# Fitting an antibody Fv to a Ranoidea pyrin domain

The site on this pyrin domain-containing protein from Ranoidea posed a mixed chemical problem. An exposed loop offered backbone polar groups and nonpolar patches, while the helices beside it set acidic and basic residues among leucines. A binder had to cover the greasy surfaces without stranding the charges. All structures and binding outcomes here were computed, and none was tested by experiment.

Target sequence: MALSCKELIYSILKELRELNFREFKVYLNDEGILTPYKHIPVADLERADRIDVPDLLIRHYTQQGALEVTLKLLEAIRETNLAEKLRSKLTSLGVQEQSAMEVR

Starting Fv: VH: QVQLQQPGTELVKPGASVKLSCKASGYTFTDFAMHWVKQRPGQGLEWIGHILPHNGNTNYNEKFKRMATLTVDKSSSTAYMQLSSLTSEDSAVYYCARAKPLSRHTMAYWGQGTSVTVSS VL: EIQMTQTTSSLSASLGDRVTISCRASQDIRNFLNWYQQKPDGTVKLLIYYTSRLQSGVPSRFSGSGSGTDYSLTISNLEQEDIATYFCQQGFRAPLTFGGGTKLEIK

The predicted pose of the binder on its target:
Amino acid sequence: MALSCKELIYSILKELRELNFREFKVYLNDEGILTPYKHIPVADLERADRIDVPDLLIRHYTQQGALEVTLKLLEAIRETNLAEKLRSKLTSLGVQEQSAMEVR
Amino acid sequence: QVQLQQPGTELVKPGASVKLSCKASGYTFTDFAMHWVKQRPGQGLEWIGHILPHNGNTNYNEKFKRMATLTVDKSSSTAYMQLSSLTSEDSAVYYCARAKPLSRHTMAYWGQGTSVTVSS
Amino acid sequence: EIQMTQTTSSLSASLGDRVTISCRASQDIRNFLNWYQQKPDGTVKLLIYYTSRLQSGVPSRFSGSGSGTDYSLTISNLEQEDIATYFCQQGFRAPLTFGGGTKLEIK
């Protein structure tokens, strides 16, 4: 069974240690890294956990944008192995890249 | 295949405005950011800004913010850049470029560029 | 704003050579470094993205490496069609910025 976009992002975020997850959230508020996507306001982030953040990403950026932002922010916090893990999942499920356009 | 069609040349008088077009085909126009880049003759590349066609969100290089305006027409899959109050320093080739999938700050597909000449 | 520097503005080499073009960022860009080729007719193509990933359709004689602030593009087995100007570009943070370019010529 294919994971939903939300479940896929969660499976990656739950592997972050707390300090790295906090840094991830700091970058979600960073306009220069996210543009032309708008950053997520601090009020929405400050109590958001690893279960909440995938929903926030999808609401703000849609499914394709949520995946892209996740990939970039993992690289920005130097979680290159997790970024590659997510990329590999997307590639091996060529349907996932197609499904990112269809999964609605 | 992805194509970005730009007119080849535009001749503009100093102080006037011009609206450059970039007609996209071969992909879903609203899915990818569109960038605009300036190159003066014999010079390097300068990023002007980009736009996300889905919602019209933009960001500009501060250097160009007062003179460049990015818009899109979703129905015709066309991106536009309006340049206002042109001077001879604005004579250049202007490229549109589409973002790479999953990497919005990487310019994967480029138009051929529009050569703008601001004549005295 | 992150400044990108290509200290070599022009480079001459022979067919079959291996050439390396350097690019330096004013701060850590977390490997968000792209390379573009501009042919003499003005045509621009993406070659390398995220430091070392080859864009589809680009010959494998092109490769990229680097980290932090220091990056390079390598062209092995230089061919006539590689006459072009090569630009690095950081994609970490807006405003997006390009290096000044390195013009490659064949002797």
């Amino acid at each position: 069974m294919a994971l939903s976009c939300k479940e896929l992002i969660y499976s990656i975020l739950k592997e972050l240690r707390e300090l790295n997850f906090r840094e991830f959230k700091v970058y979600l508020n960073d306009e220069g890294i996210l543009t032309p996507y708008k950053h997520i306001p601090v009020a929405d982030l400050e109590r958001a956990d690893r279960i909440d953040v995938p929903d926030l990403l999808i609401r703000h950026y849609t499914q394709q944008g949520a995946l892209e932002v996740t990939l970039k922010l993992l690289e920005a916090i130097r979680e290159t192995n997790l970024a590659e893990k997510l990329r590999s999942k997307l590639t091996s499920l060529g349907v996932q890249e197609q499904s990112a356009m269809e999964v609605r | 295949q992805v194509q970005l069609q730009q007119p080849g040349t535009e001749l503009v008088k100093p102080g006037a405005s011009v609206k450059l077009s970039c007609k996209a085909s071969g992909y879903t126009f609203t899915d990818f950011a569109m960038h605009w880049v300036k190159q003066r003759p014999g010079q390097g590349l300068e990023w002007i800004g980009h736009i996300l066609p889905h919602n019209g969100n933009t960001n500009y290089n501060e250097k160009f913010k007062r003179m460049a305006t990015l818009t899109v027409d979703k129905s015709s899959s066309t991106a536009y850049m309006q340049l206002s109050s042109l001077t001879s320093e604005d004579s250049a080739v202007y490229y549109c470029a589409r973002a790479k999938p999953l990497s919005r700050h990487t310019m994967a597909y480029w138009g051929q560029g529009t050569s703008v000449t601001v004549s005295s | 704003e992150i400044q990108m520097t290509q200290t070599t503005s022009s480079l001459s080499a022979s067919l079959g050579d291996r050439v390396t073009i350097s690019c330096r960022a004013s701060q850590d860009i977390r490997n968000f470094l792209n390379w573009y080729q501009q042919k003499p007719d003005g045509t621009v193509k993406l070659l390398i993205y995220y430091t070392s990933r080859l864009q589809s359709g680009v010959p494998s004689r092109f490769s990229g490496s680097g980290s932090g602030t220091d990056y390079s593009l390598t062209i092995s087995n230089l061919e006539q069609e590689d006459i072009a100007t090569y630009f690095c570009q950081q994609g970490f943070r807006a405003p997006l910025t390009f290096g000044g370019g390195t013009k490659l010529e064949i002797k």

HC and LC mark the binder's heavy and light chains, each numbered sequentially, and residues without a chain label belong to the target. Each design was built on the template, the best design up to that point, and compared with it.

Design 1. With HC Leu52→Ile and HC Asn59→Asp, the binder ended up binding worse in the prediction, and the template stayed. HC Ile52 lay against Pro36 and Tyr37 as the leucine had, and HC Asp59 kept the hydrogen bond to Thr35. Nearby, however, HC Asn57 lost its hold on the Pro36 backbone and on Lys38. Neither swap could be singled out.

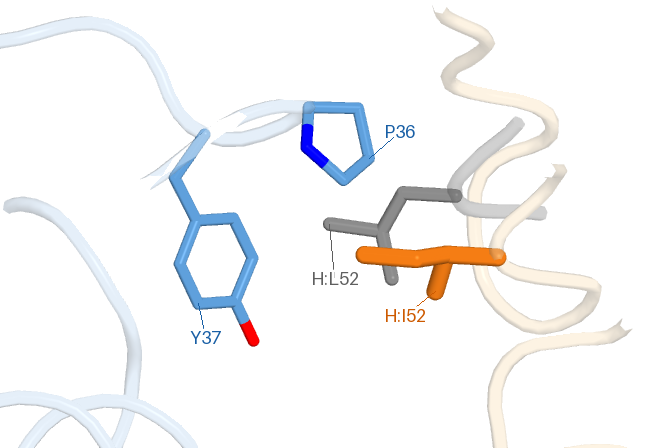
HC Leu52→Ile beside Pro36 and Tyr37, with the old side chain gray, the new one orange and target residues blue. These views use one predicted model apiece and draw its polar contacts as dashes; a bond that most other predictions lack is treated as absent in the text.

Design 2. The predicted grip of the variant carrying LC Arg53→Trp and LC Phe92→Arg loosened greatly, and it was dropped. LC Arg53 had formed a salt bridge with Glu84, which tryptophan cannot do, and LC Phe92 had covered Ile33 and Ala76, a poor setting for a charge. No reliable pose emerged, so either could have been responsible.

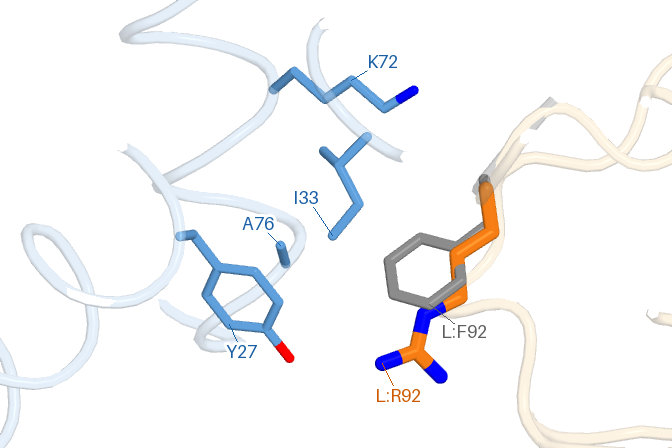
LC Phe92→Arg, overlaid on the template's pose, near Tyr27, Ile33, Lys72 and Ala76.

Design 3. For this binder, HC Pro101→His with LC Arg30→Asp severely hindered predicted binding, and both were discarded. HC Pro101 had only grazed Glu97, whereas LC Arg30 had hydrogen-bonded to Tyr27 and the Ala76 backbone and rested against Arg78. Aspartate might seem a better neighbor for Arg78, but it is much shorter. The variant could not be placed with confidence, leaving the cause open.

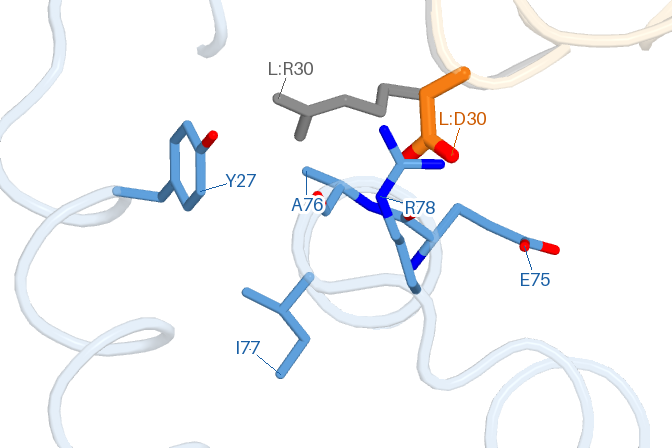
LC Arg30→Asp, overlaid on the template's pose, near Tyr27, Ala76 and Arg78.

Design 4. Under LC Arg30→Gly, predicted affinity went down sharply, so the arginine stayed. Glycine made no lasting contact, giving up the bonds to Tyr27 and Ala76 and the packing on Arg78. This lone swap suggested that the arginine's reach and hydrogen-bond donors outweighed any repulsion from Arg78.

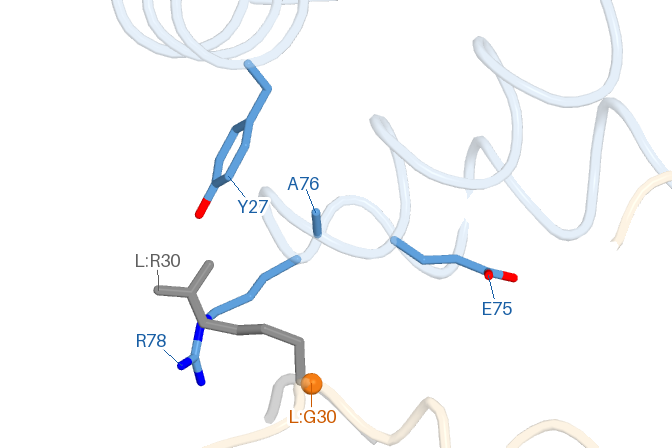
LC Arg30→Gly near Tyr27, Ala76 and Arg78.

Design 5. Computed affinity after HC Phe32→Ala and LC Arg30→Tyr stood far below that of the template, which was kept. HC Phe32 had merely brushed Gln64. Tyrosine restored bulk at LC position 30 but lacked arginine's flexibility and charge. Losing that arginine again was a plausible cause, though the paired swap and the lack of a trustworthy pose prevented a firm assignment.

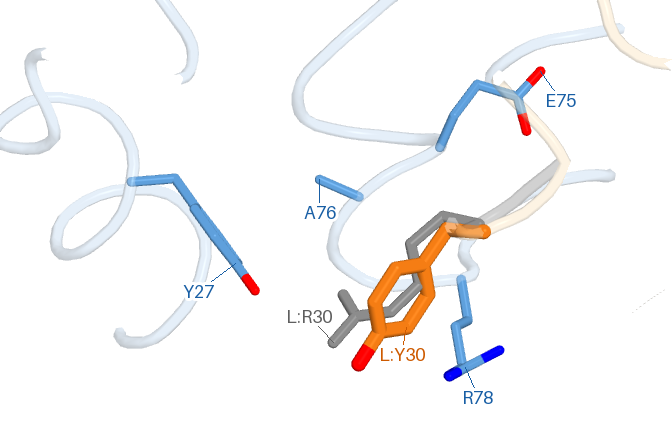
LC Arg30→Tyr, overlaid on the template's pose, near Tyr27, Ala76 and Arg78.

Design 6. HC Asp31→Ser with LC Tyr50→Trp left the binder predicted to be on par with the template, and neither was adopted. HC Ser31 gave up only a glancing contact with Gln64. LC Trp50 still lay against Glu75 but lost the tyrosine's hydrogen bond to it, suggesting that this bond mattered little while a ring remained.

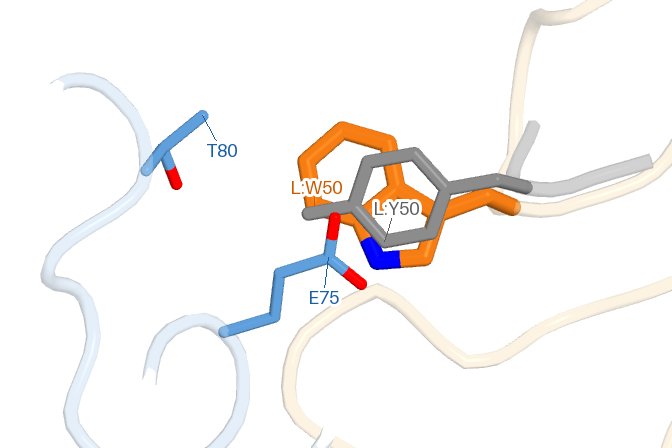
LC Tyr50→Trp beside Glu75 and Thr80.

Design 7. As for HC Asn59→Asp alone, the binder ended up with weaker modelled binding, and the asparagine stayed. Contact with Thr35 was preserved, so the local geometry did not explain the loss. Elsewhere HC Asn57 left Lys38, and HC Arg104 lost contacts with Ile33 and Leu34. The added charge may have unsettled the fit along this loop, and could have accounted for design 1 too.

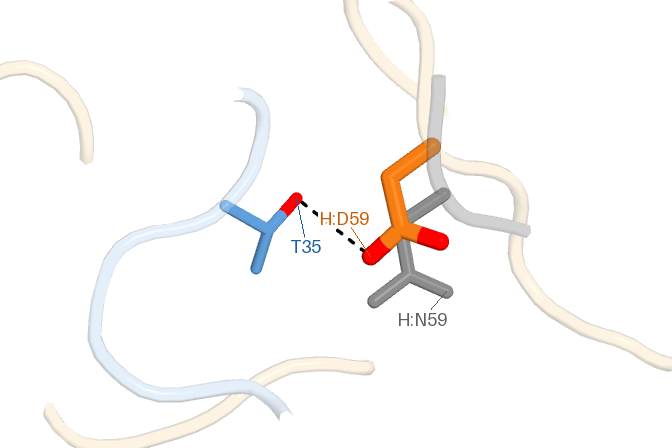
HC Asn59→Asp beside Thr35.

Design 8. The computed grip of the variant with HC Leu102→Arg and LC Phe92→Tyr loosened drastically, and it was set aside. HC Leu102 had nestled against Leu67, Glu68 and Leu71, while LC Phe92 had covered Ile33 and Ala76. Both swaps brought polar groups to largely nonpolar patches, a likely cost, but no dependable pose was available to separate them.

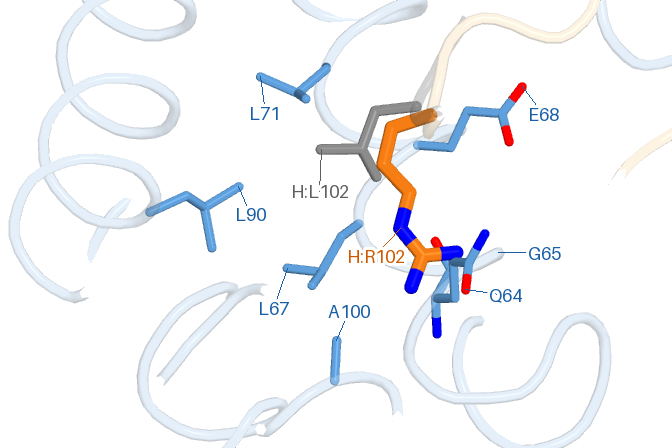
HC Leu102→Arg, overlaid on the template's pose, near Leu67, Glu68 and Leu71.

Design 9. For this binder, HC Asn57→Leu helped predicted binding, and the variant became the template. Asparagine had hydrogen-bonded to the Pro36 backbone and touched Pro36 and Lys38. Leucine surrendered that bond and settled against the rings of Pro36 and Tyr37. Covering nonpolar surface was apparently worth more than a polar contact that water could replace, even though HC Arg104 also lost some contacts with the loop.

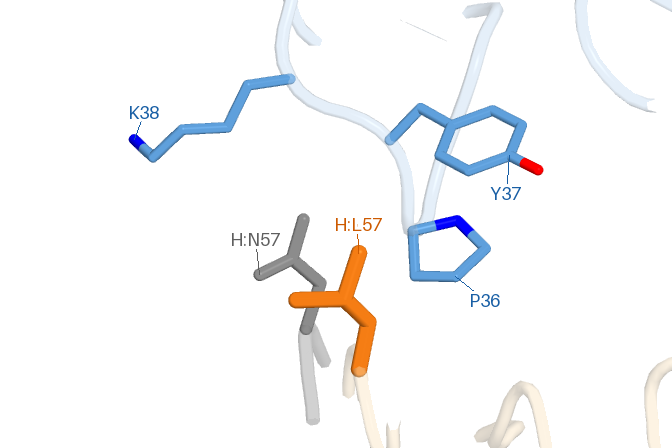
HC Asn57→Leu beside Pro36, Tyr37 and Lys38.

Design 10. Under HC Phe32→His and HC Arg104→His, predicted affinity went up, and both were carried forward. HC His32 left the phenylalanine's contacts with Gln98 and Ser99 and just reached Gln64. HC His104 gave up a salt bridge with Glu68 but hydrogen-bonded to the backbone of Thr35 as well as Leu34, packing on Leu34 and Tyr37. Meanwhile, HC His50 gained a bond to the Thr35 backbone, and HC Leu57 shifted to Lys38. A compact ring may have suited the loop better, though neither swap was tested alone.

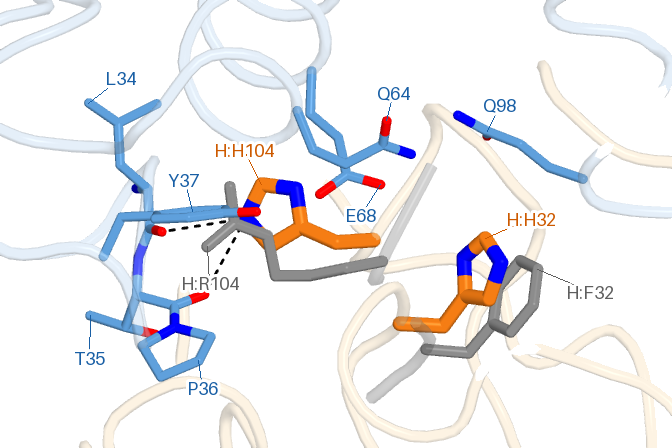
HC Arg104→His and HC Phe32→His, with Leu34, Thr35, Tyr37, Gln64, Glu68 and Gln98.

Design 11. Modelled affinity after HC Pro101→Leu and LC Ala94→Ser stood above that of the template, which this design replaced. The proline had hardly reached the target, whereas HC Leu101 packed on Gln96 and Glu97 and bonded to Glu97 through its backbone. Unlike proline, leucine has a backbone NH to donate. The backbones of HC Ser103 and HC His104 also gained bonds to Glu68. LC Ser94 kept the backbone pairing with Gly32 and added packing on Gly32 and Thr35, so either swap could have contributed.

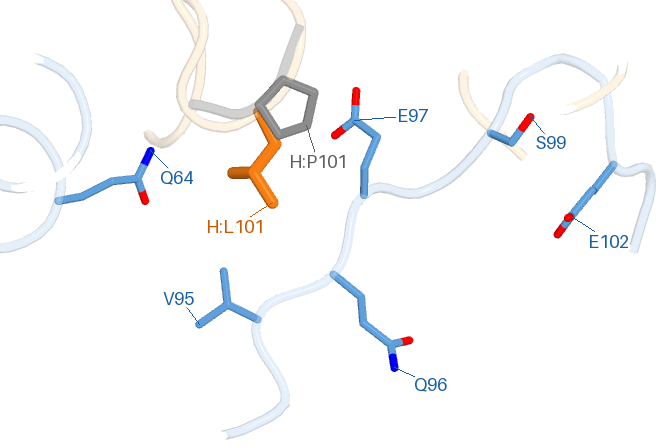
HC Pro101→Leu near Gln96, Glu97, Ser99 and Glu102.

Design 12. HC Asp31→Leu with HC Leu57→Ile made the binder far inferior to the template in predicted binding, and both were dropped. HC Asp31 had packed on Gln64 and bonded to it through its backbone, but leucine only skimmed Gln64 and Glu97. HC Ile57 touched Pro36 instead of Lys38. The whole pose moved and HC His50 lost its hold on Thr35, probably a major cost, whichever swap provoked it.

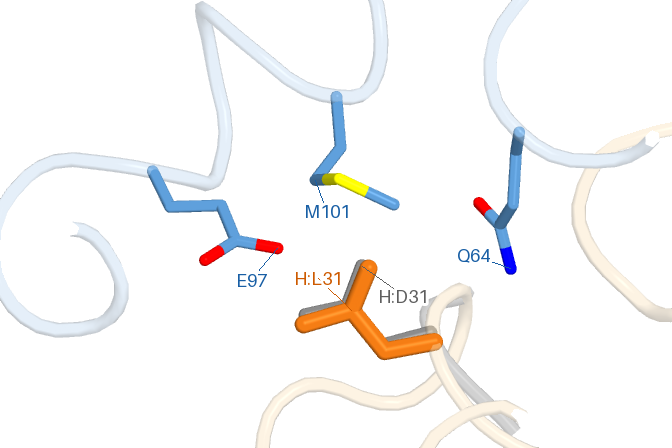
HC Asp31→Leu near Gln64, Glu97 and Met101, with the template overlaid on the new pose.

Design 13. With LC Arg53→His and LC Ser94→Gly, the binder ended up binding worse in the model, and the template stood. The shorter, mostly neutral histidine lost the arginine's salt bridges to Glu75 and Glu84. Glycine preserved the backbone pairing with Gly32 but not the packing on Gly32 and Thr35. Each loss was a plausible contributor.

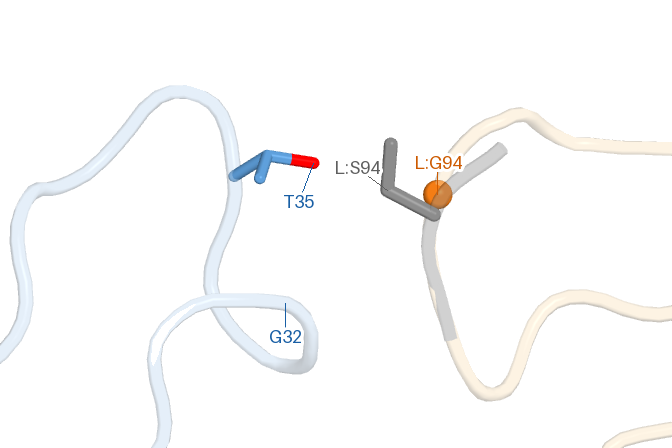
LC Ser94→Gly beside Gly32 and Thr35.

Design 14. The predicted grip of the variant with HC Ser103→Pro and LC Phe32→Thr loosened severely, and it was rejected. HC Ser103 had bonded to Glu68 through its backbone, which proline would constrain and deprive of an NH. LC Phe32 had spread across Lys72, Glu75 and Ala76, more than threonine could likely cover. Without a credible pose, both explanations remained conjecture.

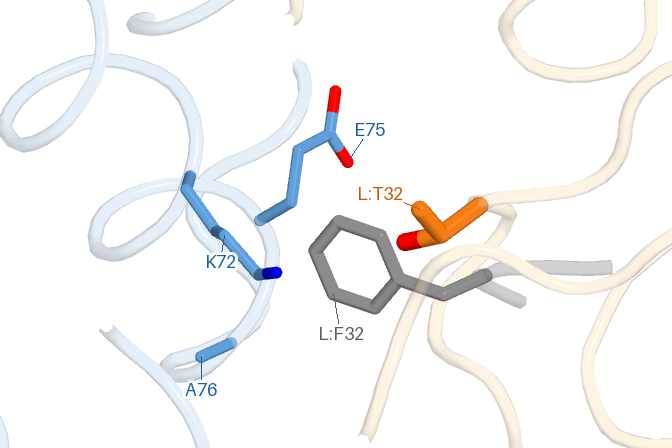
LC Phe32→Thr near Lys72, Glu75 and Ala76.

Design 15. For this binder, LC Phe92→Ile greatly hindered computed binding, so the phenylalanine stayed. Its ring had lain against Tyr27 and Ile33, with its backbone bonded to Lys72. Isoleucine lost that bond and only brushed Gly32 and Ile33. Hydrophobicity alone was evidently insufficient, and the phenyl ring's size and flat shape probably mattered.

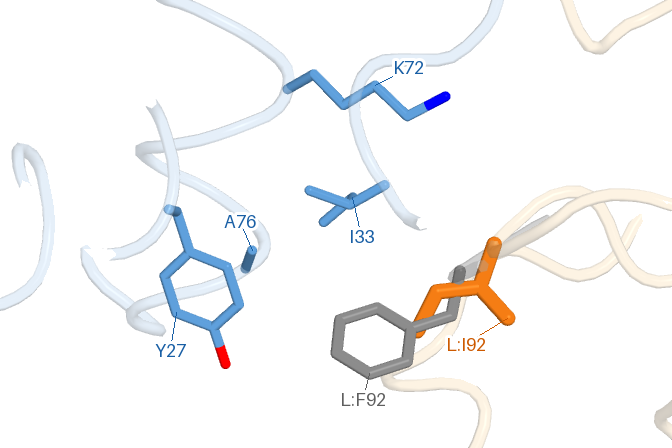
LC Phe92→Ile near Tyr27, Ile33, Lys72 and Ala76.

Design 16. Under HC His105→Gly and LC Arg53→Pro, expected affinity went down steeply, and neither was kept. HC His105 had linked loop and helix, packing on Leu34 and hydrogen-bonding to the Thr35 backbone and Lys72. LC Arg53 had paired with Glu75 and Glu84. Neither replacement held a stable contact, and neighboring bonds to Leu34, Thr35 and Glu68 also disappeared. The damage could not be apportioned.

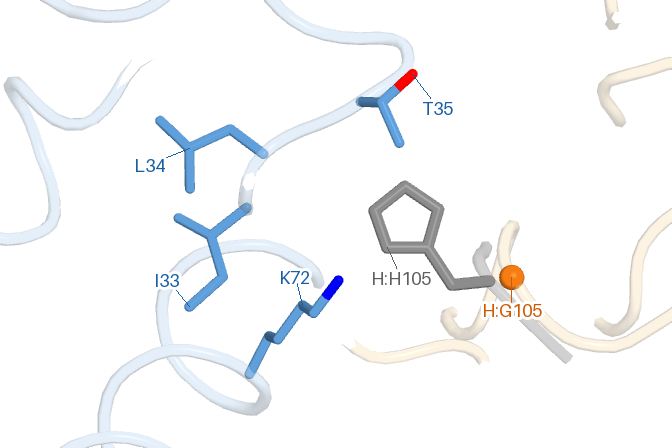
HC His105→Gly near Ile33, Leu34, Thr35 and Lys72.

Design 17. Predicted affinity after HC Gly26→Leu stood level with that of the template, which was retained. Both residues only grazed Gln98, so the added nonpolar bulk presumably found little to cover at this rim.

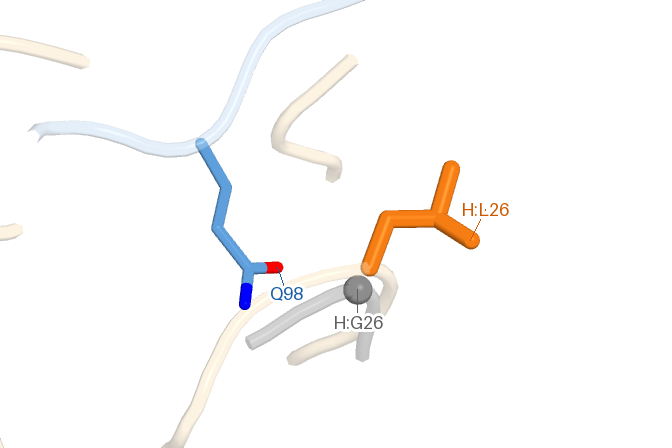
HC Gly26→Leu near Gln98.

Design 18. HC His50→Asn with HC Leu102→Lys made the binder far inferior to the template in modelled binding, and both were discarded. HC His50 had bonded to the side chain and backbone of Thr35 and packed on Thr35 and Pro36, a role the smaller asparagine might not fill. Lysine, like arginine earlier, put a charge where leucine had met Leu67 and Leu71. No convincing pose emerged to tell these effects apart.

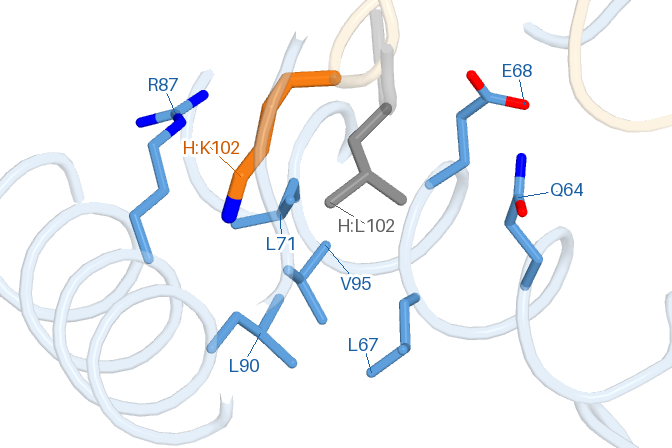
HC Leu102→Lys, overlaid on the template's pose, near Leu67, Glu68 and Leu71.

The best overall was design 11, which carried HC Phe32→His, HC Asn57→Leu, HC Pro101→Leu, HC Arg104→His and LC Ala94→Ser. It was predicted to bind far better than the starting Fv, with a confidently modelled interface.

Final Fv: VH: QVQLQQPGTELVKPGASVKLSCKASGYTFTDHAMHWVKQRPGQGLEWIGHILPHNGLTNYNEKFKRMATLTVDKSSSTAYMQLSSLTSEDSAVYYCARAKLLSHHTMAYWGQGTSVTVSS VL: EIQMTQTTSSLSASLGDRVTISCRASQDIRNFLNWYQQKPDGTVKLLIYYTSRLQSGVPSRFSGSGSGTDYSLTISNLEQEDIATYFCQQGFRSPLTFGGGTKLEIK

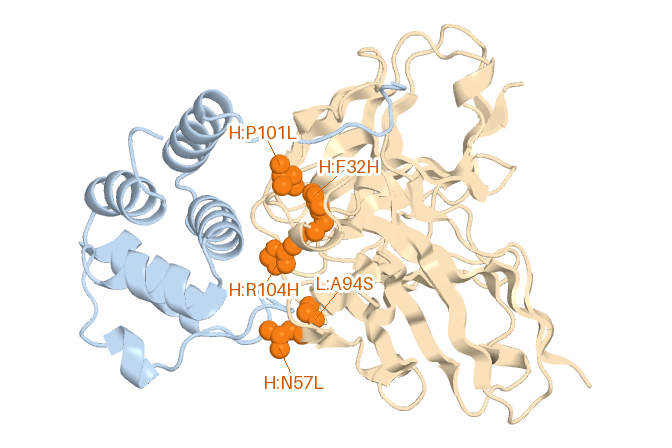
The final complex, with the target pale blue, the binder pale orange and side chains changed from the start as orange spheres.

The predictions favored a close fit along the target loop from Gly32 to Lys38. Histidines at HC 50, 104 and 105 bonded to its backbone, leucines at HC 52 and 57 covered its far end, and neutral HC Asn59 and small LC Ser94 met Thr35. On the helices, they favored HC Leu102 against Leu67 and Leu71, free backbone groups facing Glu68, and LC Phe32 across Lys72 to Ala76. HC Leu101 extended the contact to Gln96 and Glu97, and LC Arg53 reached Glu75 and Glu84.

The clearest preferences, from lone swaps, were for LC Arg30 by Tyr27 and Ala76, LC Phe92 against Tyr27 and Ile33, and leucine over asparagine at HC 57. The predictions argued against removing that arginine, trading that ring for a branched side chain, or placing an acid at HC 59. More tentatively, because the evidence came from paired swaps, they disfavored a positive charge at HC 102, proline at HC 103, and smaller residues at HC 50, HC 105, LC 32 and LC 53.